# A minibinder against a bacterial transcription activator effector binding domain

The target is a bacterial transcription activator effector binding domain-containing protein from the Terrabacteria group.

Target sequence: MKRTFVGYKGSNELSTLNDSWDKFHSSPLAGISEYACIYIPDGKGVEYFIGVPKENVPSDINISSFHSMVVEYEYFTTRTIKAEDSSMLVNKVFSFWTKDHYEVKNAIPGGIEYYKYDEQGNIYAELVLPLSSNN

Starting binder: SKWDALKRLARKILEQIKDIKSPEMKEVRKLLRQLIATDDADEQKEIILKIAEIAEDYTGPKAKILYHEVNGLMFLHKPNA

Computed backbone of the complex, before any changes:
Amino acid sequence: MKRTFVGYKGSNELSTLNDSWDKFHSSPLAGISEYACIYIPDGKGVEYFIGVPKENVPSDINISSFHSMVVEYEYFTTRTIKAEDSSMLVNKVFSFWTKDHYEVKNAIPGGIEYYKYDEQGNIYAELVLPLSSNN
Amino acid sequence: SKWDALKRLARKILEQIKDIKSPEMKEVRKLLRQLIATDDADEQKEIILKIAEIAEDYTGPKAKILYHEVNGLMFLHKPNA
Repeated sequence: MKRTFVGYKGSNELSTLNDSWDKFHSSPLAGISEYACIYIPDGKGVEYFIGVPKENVPSDINISSFHSMVVEYEYFTTRTIKAEDSSMLVNKVFSFWTKDHYEVKNAIPGGIEYYKYDEQGNIYAELVLPLSSNN
Repeated sequence: SKWDALKRLARKILEQIKDIKSPEMKEVRKLLRQLIATDDADEQKEIILKIAEIAEDYTGPKAKILYHEVNGLMFLHKPNA
């Protein structure tokens, strides 16, 4: 897969992630129904990016002031996570990253944590997990 | 060592929670010290999973930051395991 995102490049300090989410949700991009956090481990820390797919941005929003990032995974798998409410969803996504991710064969560090809405307007998560080259 | 980034994060978390007196954070500090002391990848995985179980249910001071920092421990461990 290959996809371009526009949004906010985070620091290499995951302790700042909630402040960056608050900034995103206060931005013009917050009205777009598909948004993501991208985790980018670099061997010295974990960088992140919060944004939206560029193709989903309406033409009346000026994107020149946002950072841009291209994500490309040669091999990947996906996981869909649903919950009864957004608080439970966040807990399930955390549990996946910390516990279940270890059991995903060939998964390499990082990935895309999408938030999407179903036909009923309920939020859910879709995780895109990069995989190493063929075994 | 290939665990330098992992152990650096573990020490940062220890400093962030050093003054929290709850039984949960006392156990997390003990686990973080054990994580720093070992280079065995299987031991590190077991320790990170125990920390994650505590963090998942923890609602006290620094809970939201602990969520993300524990995610960081996993990300820095998984590629080197």

Nothing here has been tested at the bench: the structures and all effects on binding are a model's predictions.

## Helices 3 and 4 around target F94, W97 and K99

The first step is E56F, in binder helix 3, and it is predicted to be strongly deleterious. The glutamate lies against target F94 and forms a salt bridge with target K99. A phenylalanine might suit the aromatic neighbour, but it cannot pair with the lysine's charge, which may be why the model no longer places the binder reliably. The starting sequence remains the working design.

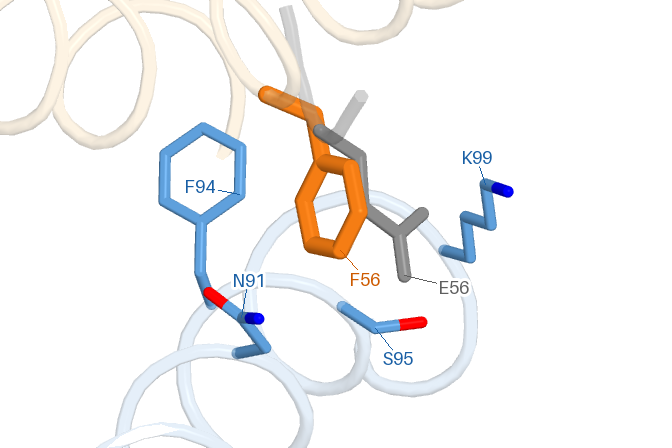
Binder mutation E56F, with the old side chain in gray, the new one in orange, and target N91, F94, S95 and K99 in blue. The close-ups each come from a single predicted structure, whose polar contacts are dashed; some don't hold up in repeat predictions, and the text doesn't count them.

F75L, in helix 4, gives a poorer predicted binder and is dropped. The phenylalanine sits among target Y39, P41, V46, W97 and G110, whereas leucine reaches only Y39 and V46. Both side chains are hydrophobic, so this pocket seems to need the size and flat shape of the ring as well.

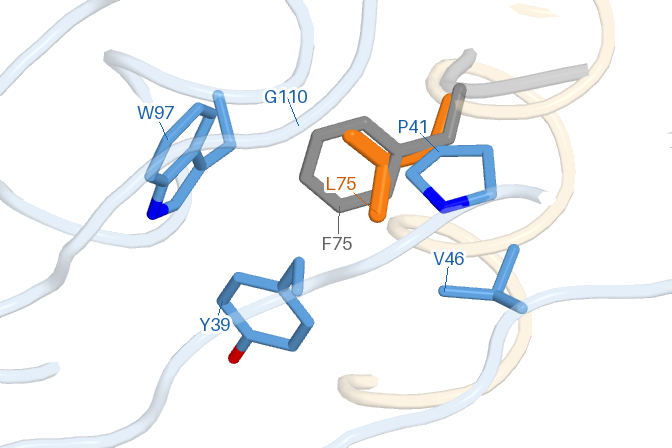
F75L among target Y39, P41, V46, W97 and G110.

Back in helix 3, E53W is predicted to be neutral. The glutamate only grazes target K99, and the tryptophan rests more fully against it, but binder L49 loses its contact with target Y102. Gain and loss may cancel, and the working design keeps E53.

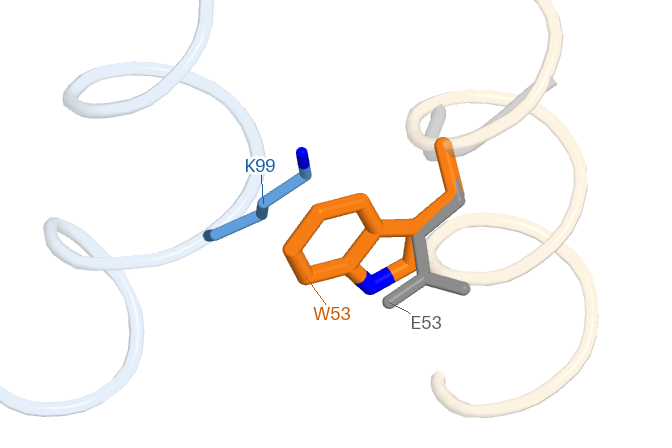
E53W beside target K99.

## Along helix 4, between target S15 and Y102

With G72L, predicted affinity decreases sharply. The glycine makes only glancing contact with target L14 and V46, and the leucine variant has no dependable bound structure. Nearby hydrophobic residues do not guarantee a cavity: the helix probably passes too close to the target here to fit a leucine. Glycine stays.

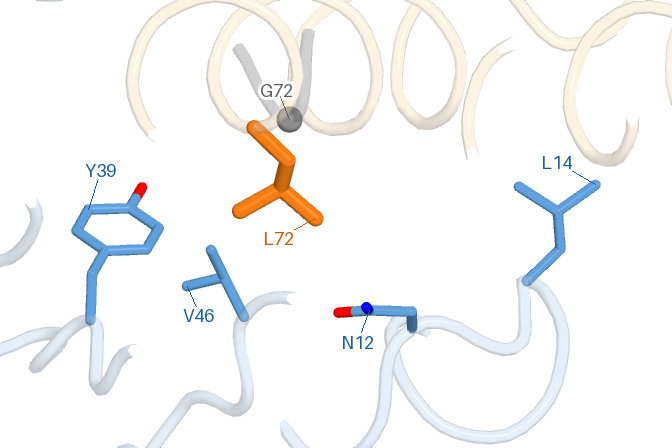
G72L with target N12, L14, Y39 and V46.

The next step, H77F, has a large negative predicted effect and is set aside. The histidine both leans on target Y102 and hydrogen-bonds to it. Phenylalanine keeps a ring but lacks the nitrogens needed for that bond. This is a plausible cause, although the variant's placement is too uncertain to check.

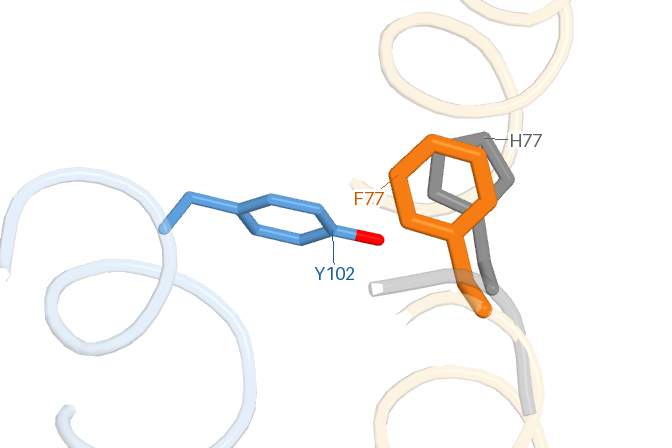
H77F beside target Y102, with the variant laid onto the working design's pose.

E69T is predicted to bind more weakly and is not kept. The glutamate rests against target S15, and with threonine the model cannot settle on a binding mode. That modest contact explains little, though threonine branches at its beta carbon and is generally less comfortable in a helix.

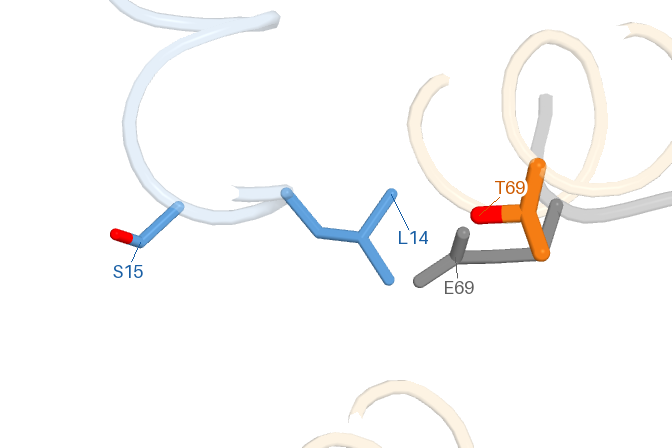
E69T near target L14 and S15.

M74V is predicted to bind much more tightly and becomes the working design. Methionine spreads across target W97, T98, H101 and Y102, while valine touches just T98 and Y102. Reaching more of the target therefore need not mean fitting it better. The long, flexible methionine may crowd this spot, where a compact valine could let the helix seat with less strain.

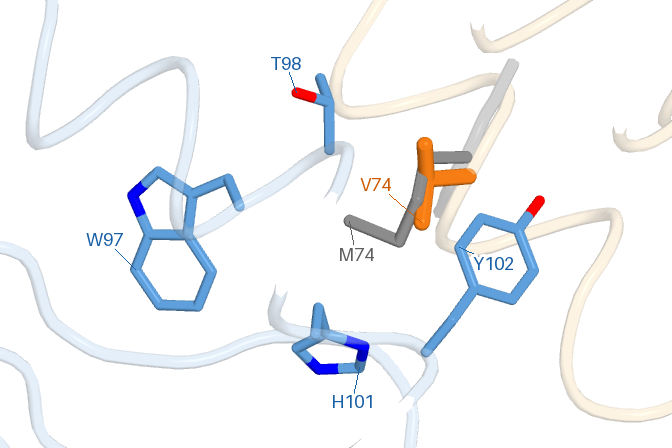
M74V against target W97, T98, H101 and Y102.

On this background, I65L leaves predicted affinity essentially unchanged. The isoleucine now only brushes target S15 and N18, and leucine only brushes N18. With so little engagement, the shape of the side chain probably matters little, and I65 is retained.

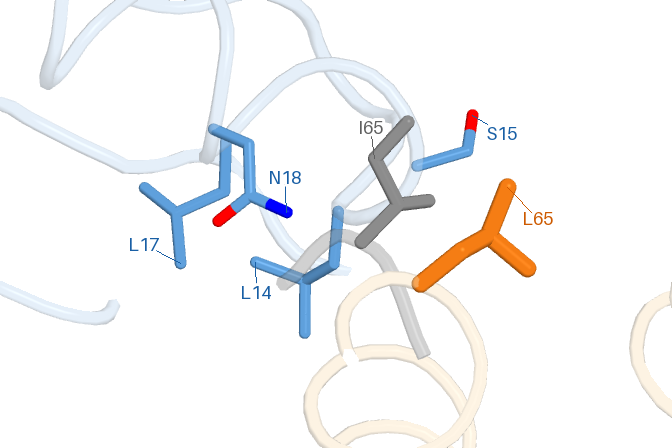
I65L near target L14, S15, L17 and N18.

## The contacts with target F94 and Y102

A55P, in helix 3, is a far poorer predicted binder and is discarded. The alanine sets its methyl group against target F94, and the proline variant yields no trustworthy complex. Proline lacks the amide hydrogen that a helix needs, so it likely distorts the stretch that also presents binder A52 and E56.

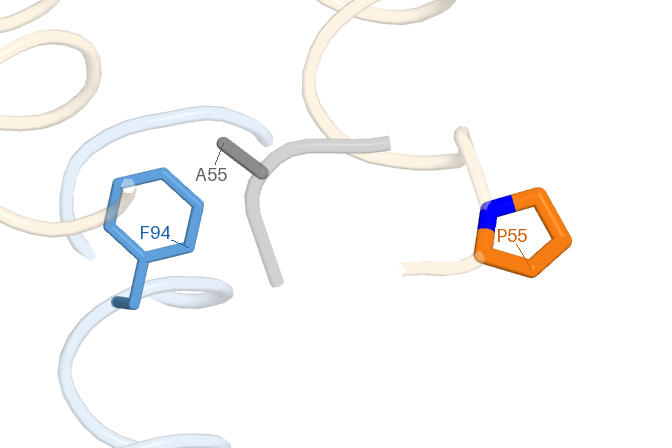
A55P beside target F94, with the variant laid onto the working design's pose.

H77F comes up again, now alongside V74, and is once more predicted to be strongly deleterious. In the working design the histidine still has its hydrogen bond and packing with target Y102, and replacing it again leaves the docking uncertain. The preference for histidine holds with either methionine or valine at binder position 74, so H77 stays.

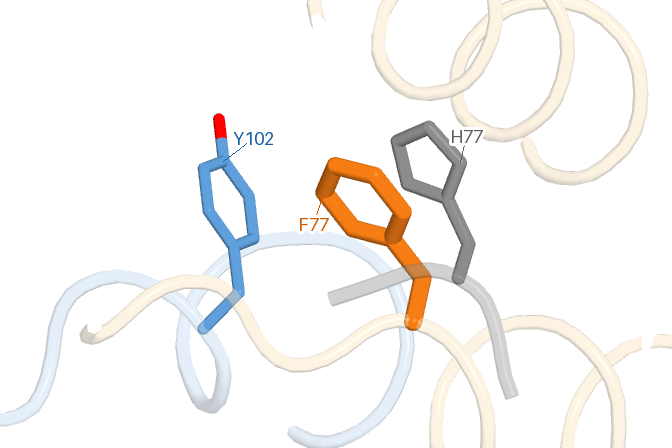
H77F and target Y102.

## The two ends of helix 4

P79L, near the binder's C terminus, is predicted to be beneficial. Proline touches only target P109; leucine keeps that contact and extends to target P41 and D42. The wider coverage apparently outweighs the loss of a salt bridge between binder K45 and target E103, and leucine may suit the helical backbone better too. The working design now carries M74V+P79L.

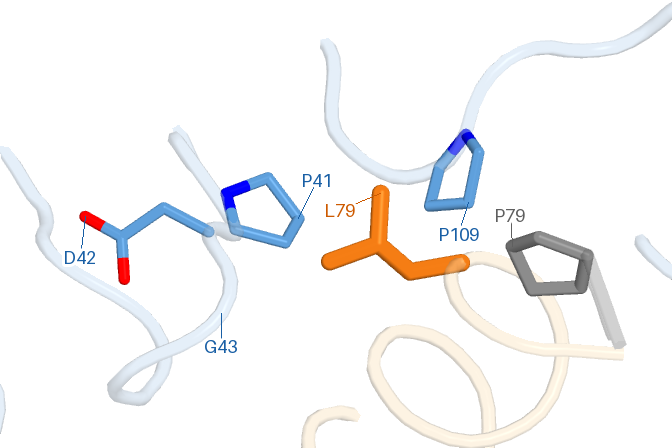
P79L with target P41, D42, G43 and P109.

Toward the other end of the helix, the predicted effect of H68N is neutral. Asparagine preserves the histidine's hydrogen bond to target N18 and its contact with target L17, and adds target L14. Elsewhere, binder K45 regains its salt bridge and binder K64 meets N18, while binder E69 loses contact with L14. The amide looks like an even substitute for the polar ring, and H68 is kept.

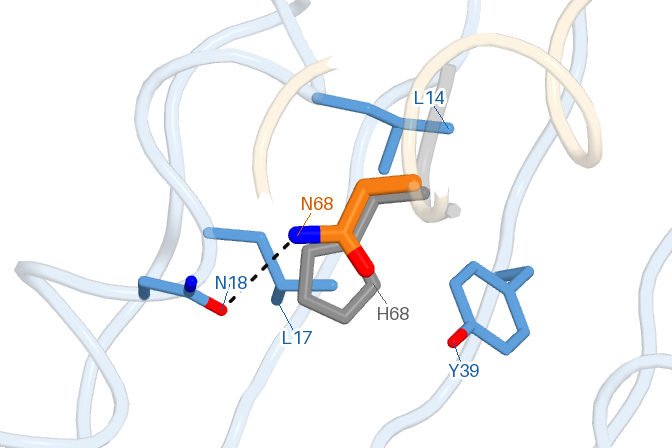
H68N among target L14, L17, N18 and Y39.

## The surface around target T98

In helix 3, A52N decreases predicted affinity steeply. Alanine nestles against target F94 and T98. Asparagine stays on T98 and hydrogen-bonds to its backbone but gives up F94, while binder R8 shifts its hydrogen bond from the backbone of target K44 to that of G43. The added bond probably cannot pay for putting a larger, polar group into a snug site.

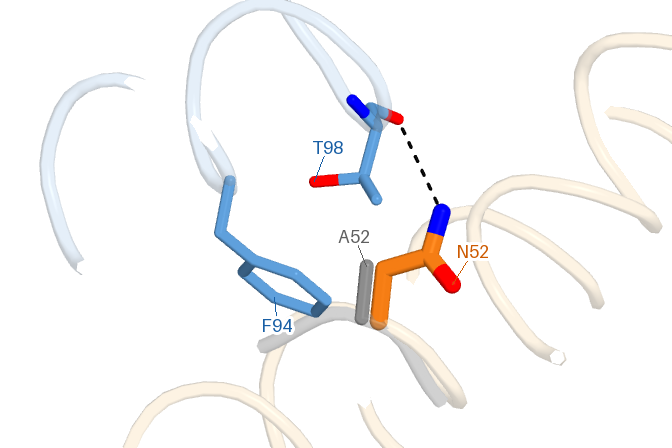
A52N against target F94 and T98.

A52Q, made from the same working design, is also predicted to bind much more weakly. Here the alanine's close packing gives way to a complex too uncertain to interpret. Taken together, the two amides suggest that the site wants something small and nonpolar, though they do not separate size from polarity. Alanine remains.

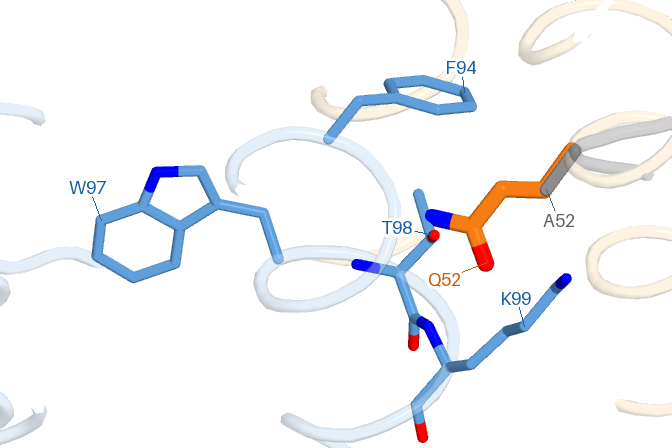
A52Q laid onto the working design's pose, with target F94, W97, T98 and K99.

V74I, in helix 4, has a strongly negative predicted effect, so valine is retained. Isoleucine touches target T98 and Y102 just as valine does. Further along, binder K64 gains contact with target N18, and binder E69 trades its contact with target L14 for a hydrogen bond to the backbone of target S15. These contacts do not explain the drop. Since methionine also fares much worse than valine, a tight limit on size is a reasonable inference.

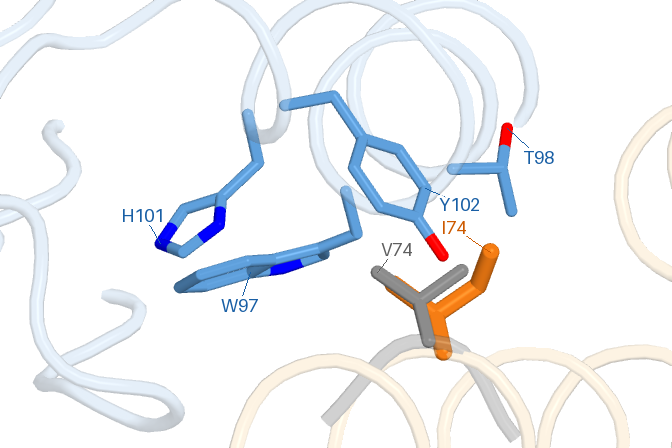
V74I against target W97, T98, H101 and Y102.

## Helix 4 and the target's strands

With N71I, predicted affinity increases, and the mutation joins the working design. Asparagine lies against target F94 and W97; isoleucine keeps both and reaches target Y39. A hydrocarbon side chain presumably suits these aromatic surroundings better than an amide does.

Neighbouring contacts rearrange as well. Binder Y67 exchanges its hydrogen bond to target N91 for bonds to the backbone of target V90 and F94. Target N18 loses its hydrogen bond with binder H68 and gains a backbone hydrogen bond with binder K64, and binder E69 leaves target L14. Some of the predicted gain could come from these shifts.

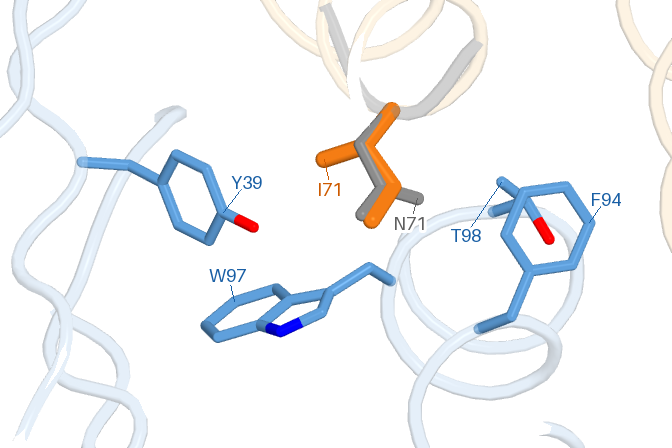
N71I among target Y39, F94, W97 and T98.

L76Y is a much poorer predicted binder and is not carried forward. Leucine covers target G45 and V46. Tyrosine stays on G45 and hydrogen-bonds to the backbone of target D42 and G45, but lets go of V46. Binder E56 picks up target N91 yet loses its salt bridge to target K99, and the hydrogen bonds from binder R8 and K64 disappear. The bulkier ring may be nudging the whole binder out of position.

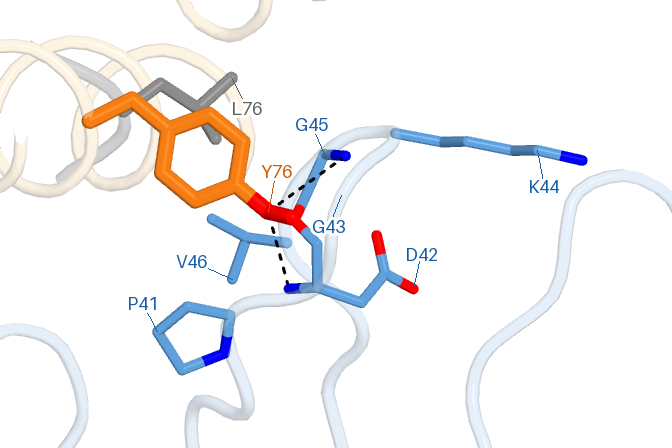
L76Y beside the target segment from P41 to V46.

## The interface as a whole

The best design of the series carries N71I+M74V+P79L and is predicted to bind far more tightly than the start, with an interface that is modelled with confidence.

Final binder: SKWDALKRLARKILEQIKDIKSPEMKEVRKLLRQLIATDDADEQKEIILKIAEIAEDYTGPKAKILYHEVIGLVFLHKLNA

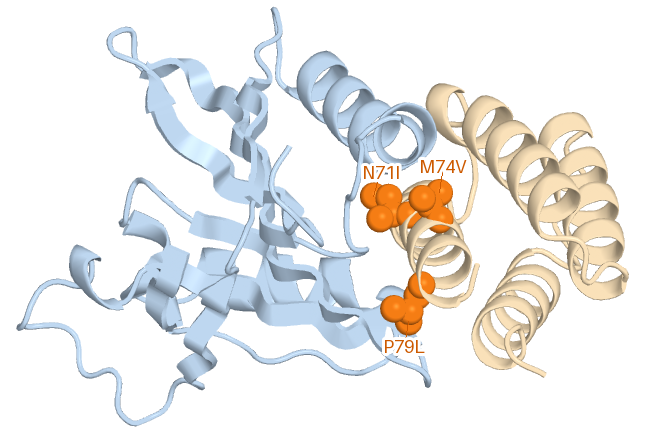
The final complex, with the target in pale blue, the binder in pale orange, and the side chains of N71I, M74V and P79L as orange spheres.

The predictions favor a helix 4 whose hydrophobic side chains are closely matched in size to their sites. That means isoleucine at binder position 71 against target Y39, F94 and W97, a compact valine at 74 against target T98 and Y102, and a phenylalanine at 75 in the pocket around target Y39, P41, V46 and W97. Leucine suits position 76, over target G45 and V46, and position 79, between target P41, D42 and P109.

They also favor small residues at binder G72, A52 and A55, and polar partners in particular places: binder H77 for target Y102, and binder E56 for target K99. Glutamate is preferred to threonine at binder position 69, while positions 53, 65 and 68 tolerate the one substitution tried at each.

The changes to avoid, by these predictions, are extra bulk at binder positions 52, 72, 74 and 76, loss of the ring at 75, proline within helix 3, and phenylalanine in place of the polar residues at 56 and 77. New hydrogen bonds that come at the expense of hydrophobic packing, as at 52 and 76, go with much weaker predicted binding.